# Designing a minibinder against the helix and strand edge of UspA

The surface covered by this binder on UspA, a universal stress protein from Halobacillus, consisted of a helix, the edge of a neighbouring β-strand and the segment leading into that strand. It offered aromatic and aliphatic side chains, a few glutamates and exposed backbone.

Target sequence: MNKKILVPFDASPSSIRALQYAVPFAEEVGYELIILNVQFDYNTRNVRKFTGQNQVKQYQEEAARQSFEAAEEFLAGHDVPHTFRKRIGIPDQVILEESANDDVRLIVMGTRGVGRVKGAILGSVSYNVLQSTEVPVTIVP

Starting minibinder, 73 residues: MESIAELARIALDIILKRPDLPDFSIYIRGVVDENGKPASKSPVLIKENGKVRLITPSEELIKIFQEYLKKLQ

A model of the two together, with the target as the first chain:
Amino acid sequence: MNKKILVPFDASPSSIRALQYAVPFAEEVGYELIILNVQFDYNTRNVRKFTGQNQVKQYQEEAARQSFEAAEEFLAGHDVPHTFRKRIGIPDQVILEESANDDVRLIVMGTRGVGRVKGAILGSVSYNVLQSTEVPVTIVP
Amino acid sequence: MESIAELARIALDIILKRPDLPDFSIYIRGVVDENGKPASKSPVLIKENGKVRLITPSEELIKIFQEYLKKLQ
């Protein structure tokens, strides 16, 4: 089993910089990259309109696909083992669950995702991951 | 589980080869401050605007950082 680096990724500027850090790190240590996109779980918001839910699902699937295409274009110039993984759930909880696998040795993540509050040093997702993490975290602003 | 010293050494070696690497802060689990509290919220190694510094150094991290500074020259 290869040792792994978990990289939460949504193609935001900070997540792209996180990948730019993680690739040479993975090359140096011989680890595999798990590039993780987390889709929001709209079942916890199921009080919303049915029609809006369907359109949001289509948008999310397209956004996840575009994110992985962006990552793959960057990775194409590198010989680094990698796996794309899509999960549904609350982002910080999913990241912590994925990082608890015995093979994950490091999380590399950005400070700001798409739609984050401007001016915050750490976003709520990265802050919550740092509060509960079992593995080291590299934050790339 | 990789030790903080090993992670820091790897990051510093990469910086020497690729000084254009993005800025970053390394946080670690299991390291406690002088009060016995986890230091996971405090960065241990920071690269900011091309400069690297230690925040909560141990003797081991200080030694690794001194080796980095020698190689930087």
């Amino acid at each position: 089993m290869n040792k792994k680096i978990l990289v939460p990724f949504d193609a935001s500027p900070s997540s792209i910089r996180a990948l730019q850090y993680a690739v040479p790190f993975a090359e140096e240590v011989g680890y595999e990259l798990i590039i993780l996109n987390v889709q929001f779980d709209y079942n916890t918001r199921n009080v919303r309109k049915f029609t809006g839910q369907n359109q949001v699902k289509q948008y999310q699937e397209e956004a996840a696909r575009q994110s992985f295409e962006a990552a793959e274009e960057f990775l194409a110039g590198h010989d680094v083992p990698h796996t794309f993984r899509k999960r549904i759930g609350i982002p910080d909880q999913v990241i912590l669950e994925e990082s608890a696998n015995d093979d994950v040795r490091l999380i590399v993540m950005g400070t700001r995702g798409v739609g984050r509050v401007k001016g915050a040093i750490l976003g709520s997702v990265s802050y919550n991951v740092l509060q509960s993490t079992e593995v080291p975290v590299t934050i790339v602003p | 589980m990789e030790s903080i010293a090993e992670l820091a050494r790897i990051a510093l070696d990469i910086i020497l080869k690729r000084p254009d690497l993005p800025d970053f802060s390394i946080y670690i689990r299991g390291v406690v401050d002088e009060n016995g509290k986890p230091a996971s919220k405090s960065p241990v190694l920071i690269k900011e605007n091309g400069k690297v510094r230690l925040i909560t150094p141990s003797e081991e991290l200080i030694k690794i950082f001194q080796e980095y500074l020698k190689k930087l020259q």

At the outset, the binder's first helix lay against target Pro24, Phe25, Glu28 and Val29, while its first strand paired with target Val137 and Ile139. All structures and binding outcomes here were computed, and none was checked by experiment. Each trial made one mutation in the parent sequence, meaning the best design up to that point.

## Trial 1: D23S

D23S was expected to give a far weaker binder. Binder Asp23, in the loop just before the first strand, had only grazed target Ile139, Val140 and Pro141, yet with serine there the binder could not be placed reliably. Such light contacts did not explain so large a loss.

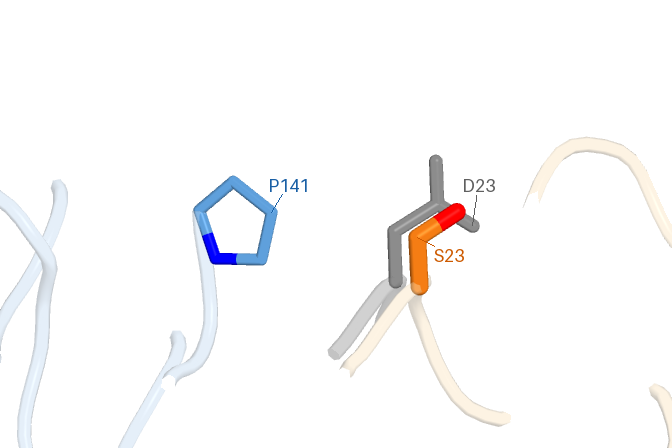
D23S near target Pro141, with the old side chain in gray, the new one in orange and the target in blue. Throughout, dashed lines are the polar contacts of just the one model drawn; a bond that most other predictions lack is treated as absent in the text.

## Trial 2: F24E

With F24E, the prediction was a much weaker binder. Phe24, on the binder's first strand, had rested against target Tyr21 and Thr138, bridging the target's helix and strand. The variant had no dependable binding mode, probably because a carboxylate could not replace the ring's packing and was costly to bury.

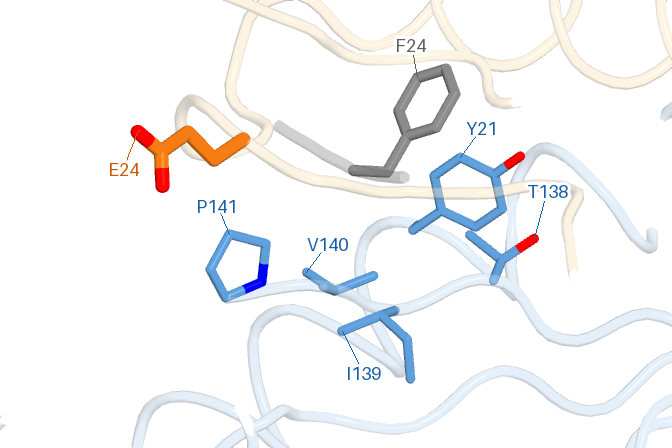
F24E laid onto the earlier pose, with target Tyr21 and Thr138 through Pro141.

## Trial 3: L7K

The L7K variant was expected to be a far weaker binder. Leu7, in the binder's first helix, had packed against target Phe25 and Pro136. Lysine kept Pro136 and formed a salt bridge to target Glu134 and a hydrogen bond to its backbone, but left Phe25. Contacts elsewhere with target Gln20, Pro24 and Gln131 also disappeared. The new polar bonds apparently could not make up for the lost hydrophobic packing.

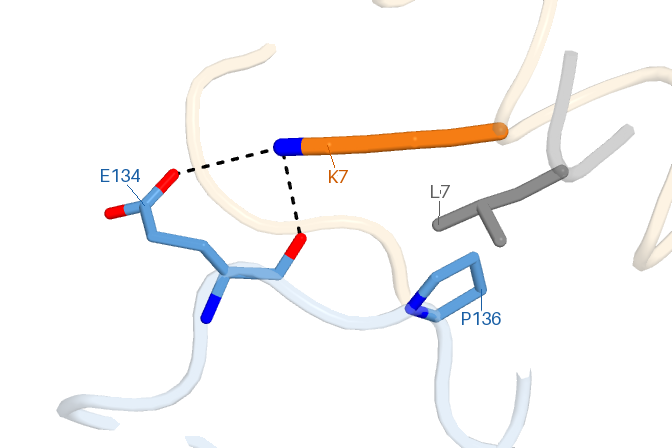
L7K beside target Glu134 and Pro136, with the old binder laid onto the new pose.

## Trial 4: R18Y

R18Y was expected to make a stronger binder, and this variant became the parent sequence. In the loop after the binder's first helix, Arg18 had lain against target Pro24 and formed a salt bridge with Glu27. Tyrosine kept both partners, now reaching Glu27 through a hydrogen bond. Its rigid ring may have suited the proline better than a flexible arginine did. Elsewhere, binder Ile14 gained contact with target Tyr21, although binder Asp13 came close to the like charge of target Glu28.

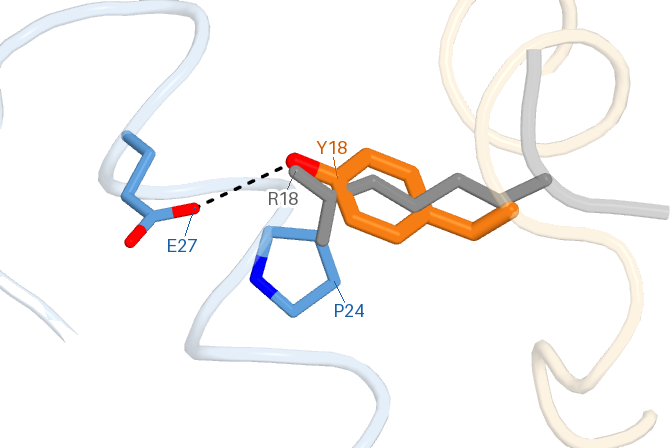
R18Y with target Pro24 and Glu27.

## Trial 5: R29S

R29S left the binder about as strong as its parent in the prediction. Binder Arg29, in the loop after the first strand, had only brushed target Leu130 and Thr133. Serine settled against Thr133 and Glu134 and hydrogen-bonded to the Glu134 backbone. The closer fit brought no evident advantage, and the mutation was not kept.

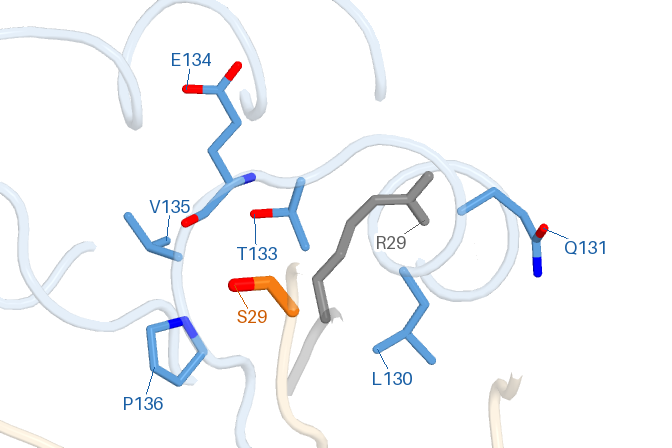
R29S with target Leu130, Gln131 and Thr133 through Pro136.

## Trial 6: I28P

For I28P, a far weaker binder was expected. Binder Ile28, just past the first strand, had made no lasting target contact, but the proline variant had no trustworthy placement at all. Proline restricts the backbone and lacks an amide hydrogen, so it may have distorted the end of the pairing strand.

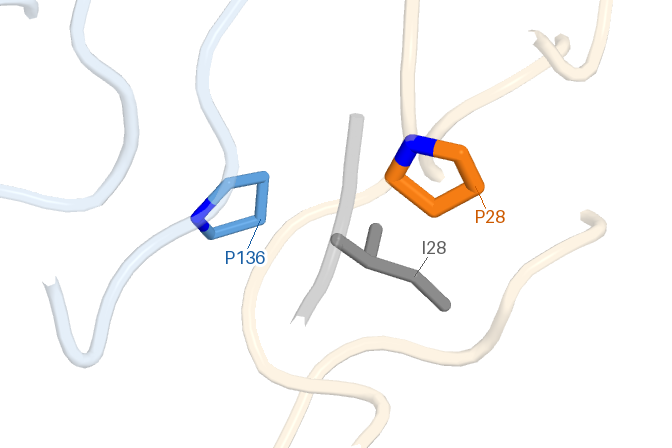
I28P laid onto the earlier pose, near target Pro136.

## Trial 7: K41D

K41D was expected to be neither a stronger nor a weaker binder. Lys41, in a binder loop, had leaned on target Gln131, whereas aspartate found no regular partner. Binder Ile14 also lost touch with target Pro24. Neither contact seemed essential, and the parent sequence stayed as it was.

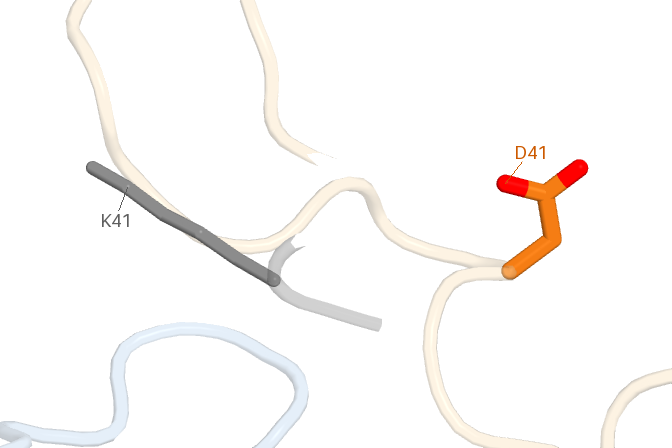
K41D, with the old binder laid onto the new pose and no target residue near enough to draw.

## Trial 8: K41E

With K41E, predicted binding was essentially unchanged. Glutamate reaches further than aspartate, but it too gave up the contact with target Gln131 without replacing it. The sign of the charge at this binder position appeared to matter little.

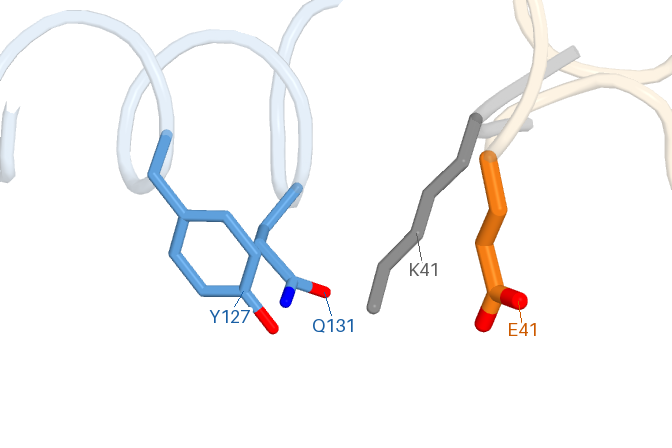
K41E with target Tyr127 and Gln131.

## Trial 9: I14Y

I14Y was expected to yield a weaker binder. Ile14, on the binder's helix, had fitted among target Tyr21, Pro24, Phe25 and Glu28. Tyrosine retained these and added hydrogen bonds to the backbone of Tyr21 and Phe25. Other contacts appeared too, including a hydrogen bond from binder Tyr18 to target Glu28. However, binder Leu7 lost target Phe25 and binder Ile10 lost Glu28, suggesting that the larger ring unsettled packing further along the helix.

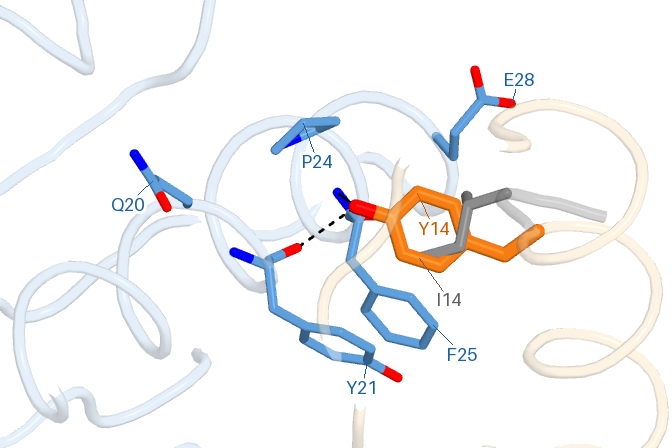
I14Y among target Gln20, Tyr21, Pro24, Phe25 and Glu28.

## Trial 10: K41Q

The K41Q variant was expected to be a comparable binder to its parent and was not carried forward. The neutral glutamine lay against target Tyr127, where lysine had met Gln131, in what looked like an even exchange of peripheral contacts.

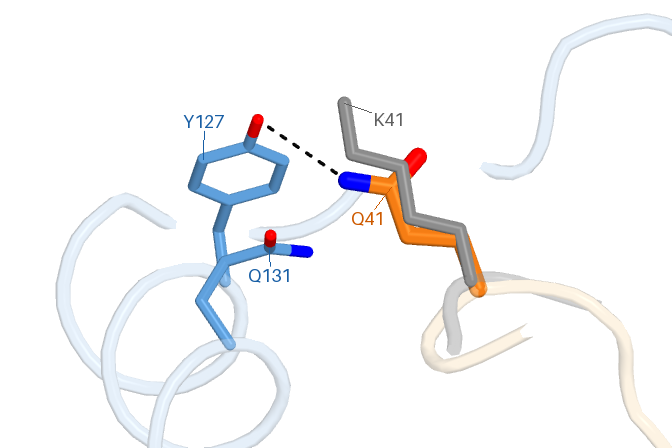
K41Q alongside target Tyr127 and Gln131.

## Trial 11: D23Y

D23Y produced what was predicted to be a much weaker binder. The binder adopted a different pose, with Tyr23 skimming target Leu130 instead of the Ile139 to Pro141 stretch. Since both a small and a large replacement fared badly, size alone was an unlikely cause. Aspartate may have shaped the turn into the binder's strand, though the target contacts could not establish that.

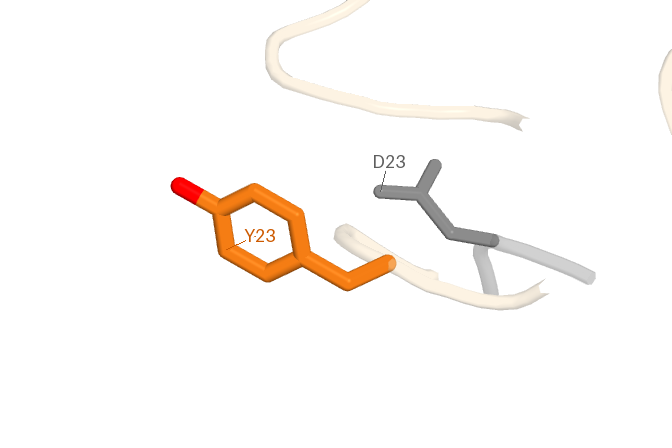
D23Y, with the old binder laid onto the new pose and no target residue within drawing range.

## Trial 12: R29Q

R29Q made no appreciable difference to expected binding. Glutamine replaced the arginine's glancing contacts with packing along target Thr133, Glu134 and Val135 and a hydrogen bond to the Glu134 backbone. As with serine, more contact did not improve the outcome, so binder Arg29 remained.

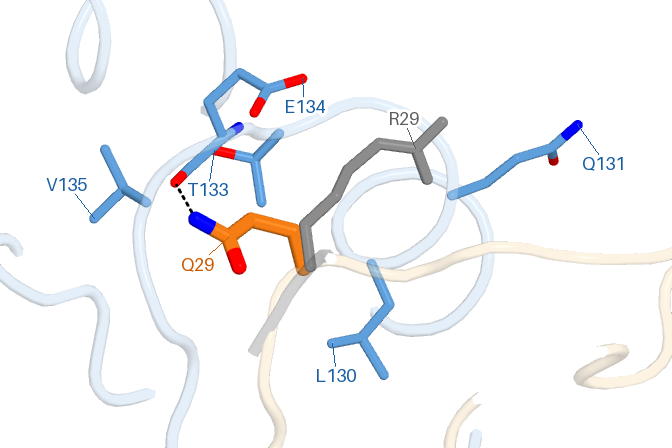
R29Q with target Leu130, Gln131, Thr133, Glu134 and Val135.

## Trial 13: Y18V

After Y18V, the design was expected to be a far weaker binder. Binder Tyr18 had covered target Pro24 and hydrogen-bonded to Glu27, and with valine no convincing complex emerged. Arginine and tyrosine both combine length with a polar tip, so valine was probably too short and nonpolar to serve both partners.

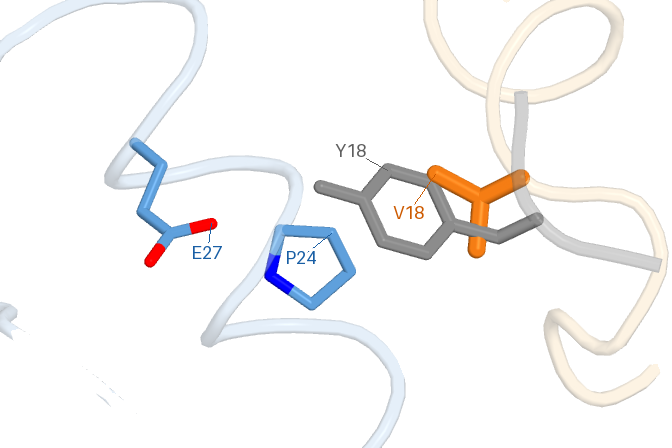
Y18V with target Pro24 and Glu27.

## Trial 14: E2V

E2V was expected to make the binder much weaker. In the parent, Glu2 near the binder's N-terminus had only just reached target Lys3 and Arg105. Valine held no contact and the pose shifted: binder Lys17 lost its salt bridge to target Glu28, while binder Ile10 and Ile14 parted from Glu28 and Pro24, respectively. Attraction to the basic pair may have helped position the helix, even without tight contact.

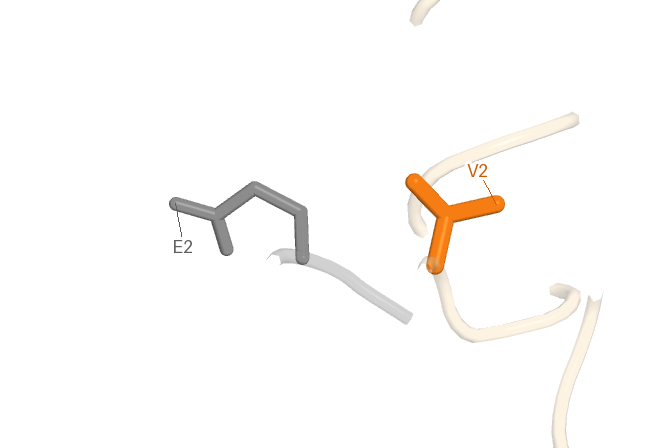
E2V, with the old binder laid onto the new pose and no target residue close enough to show.

## Trial 15: S25V

With S25V, an equally strong binder was expected, and the parent sequence was retained. Both serine and valine at this binder strand position made a backbone-to-backbone hydrogen bond with target Ile139. That bond does not involve the side chain, and valine suits β-strands, which likely explained the tolerance.

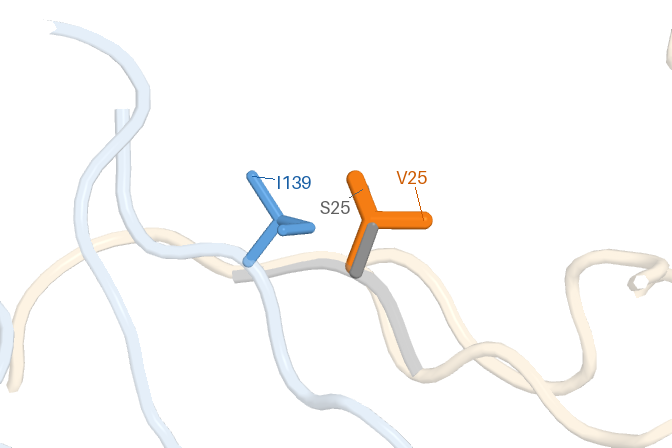
S25V opposite target Ile139.

## Trial 16: Y27R

The Y27R variant was predicted to be a far weaker binder. Tyr27, on the binder's strand, had packed against target Leu130 and Ile139 while its backbone paired with Val137. Arginine kept only a faint contact with Ile139, and the binder shifted. The ring had probably steadied the strand pairing on a hydrophobic patch poorly suited to a charged side chain.

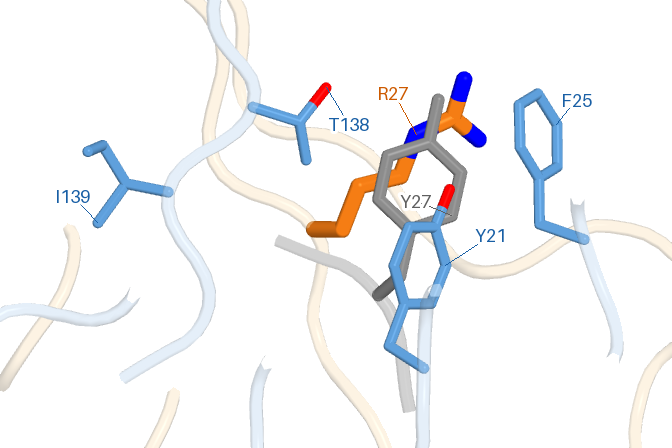
Y27R with target Tyr21, Phe25, Thr138 and Ile139, the old binder laid onto the new pose.

## Trial 17: K41G

K41G was expected to bind about as well as the parent, which stayed in place. Glycine lost the contact with target Gln131 and made no other that persisted. That the whole side chain could go suggested that binder Lys41 contributed little.

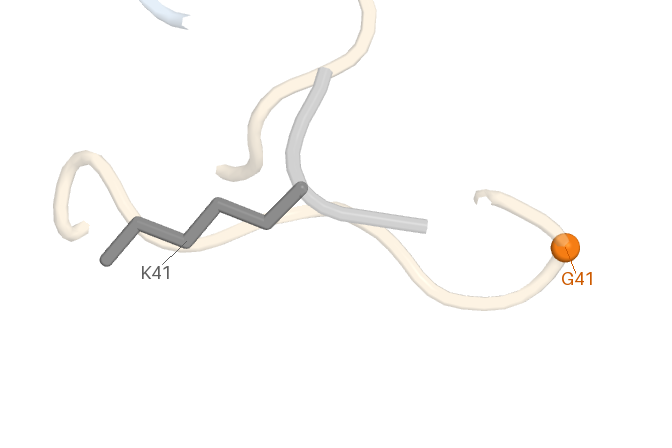
K41G, with the old binder laid onto the new pose and no target residue near enough to include.

## Trial 18: P22S

For P22S, the expectation was a much weaker binder. Pro22, in the binder loop joining helix to strand, had nestled against target Arg17, Gln20 and Tyr21. The variant took a different pose, in which serine hydrogen-bonded to the backbone of target Leu130. Proline plausibly supplied both a nonpolar surface and the stiffness to hold this loop against the target helix.

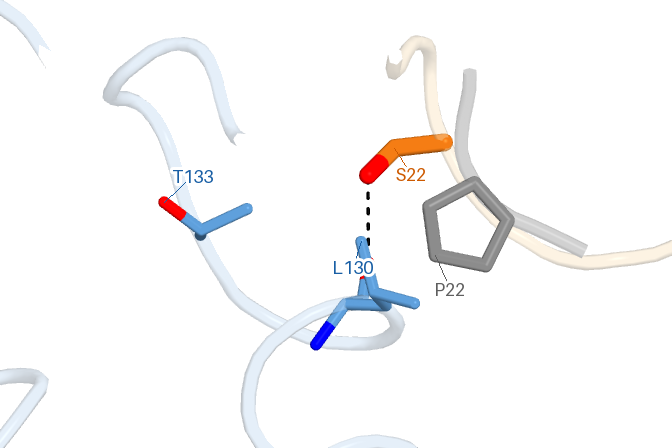
P22S with target Leu130 and Thr133, the old binder laid onto the new pose.

## Trial 19: I28D

I28D was expected to give a stronger binder and was carried forward. Isoleucine had lacked a stable target contact, and aspartate itself only grazed target Pro136. The gains lay elsewhere: binder Ile4 met Pro136, binder Arg29 met target Val135, and binder Gly30 formed a backbone-to-backbone hydrogen bond with target Thr133. Aspartate may have favored a loop shape that extended the backbone pairing, which would also fit the poor result with proline here.

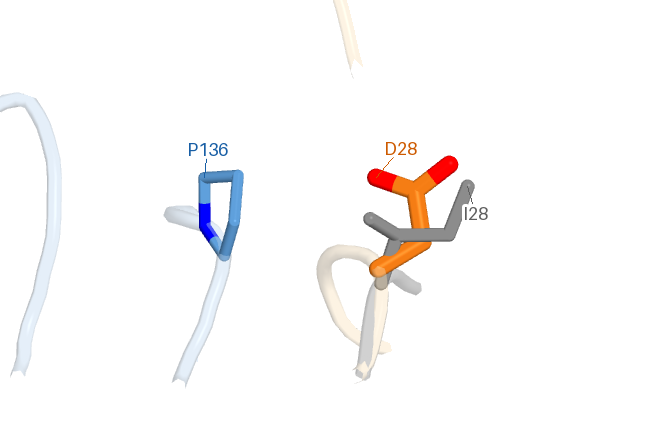
I28D near target Pro136.

## The best design and what the target wants

The best design of the series carried R18Y+I28D and was expected to be a far stronger binder than the starting design.

Final sequence: MESIAELARIALDIILKYPDLPDFSIYDRGVVDENGKPASKSPVLIKENGKVRLITPSEELIKIFQEYLKKLQ

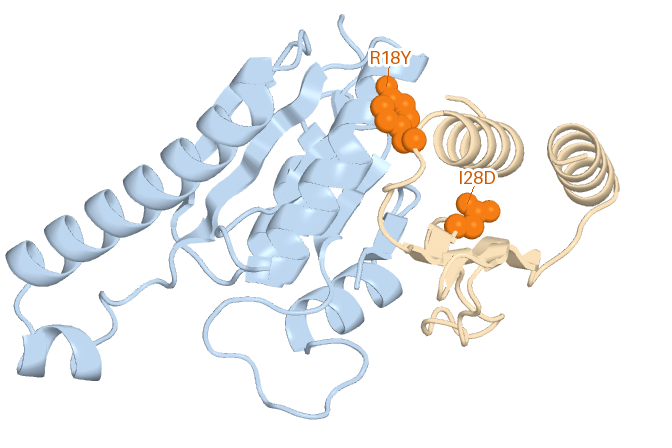
The final complex, with the target in pale blue, the binder in pale orange and the side chains changed by R18Y+I28D as orange spheres.

The predictions favored a binder that paired its backbone with the target strand at Val137 and Ile139, continuing to Thr133, and supported that pairing with aromatic rings. Binder Phe24 covered target Tyr21 and Thr138, and binder Tyr27 covered target Leu130 and Ile139. On the binder's helix, they favored aliphatic Leu7 and Ile14, which joined Ile10 around target Phe25. Binder position 18 did best with tyrosine, able to lie on target Pro24 and reach Glu27.

The binder's loops mattered even where contact was light. The predictions favored keeping Pro22 and Asp23 before the strand, placing aspartate at position 28 after it, and retaining Glu2 near target Lys3 and Arg105. Binder positions 25, 29 and 41 tolerated every replacement tried.

The changes to avoid in the binder, by these predictions, were charged residues in place of Leu7, Phe24 or Tyr27, a bulky ring at position 14, a short nonpolar side chain at 18 and proline at 28. Added hydrogen bonds or salt bridges did not improve expected binding when they came at the cost of hydrophobic packing.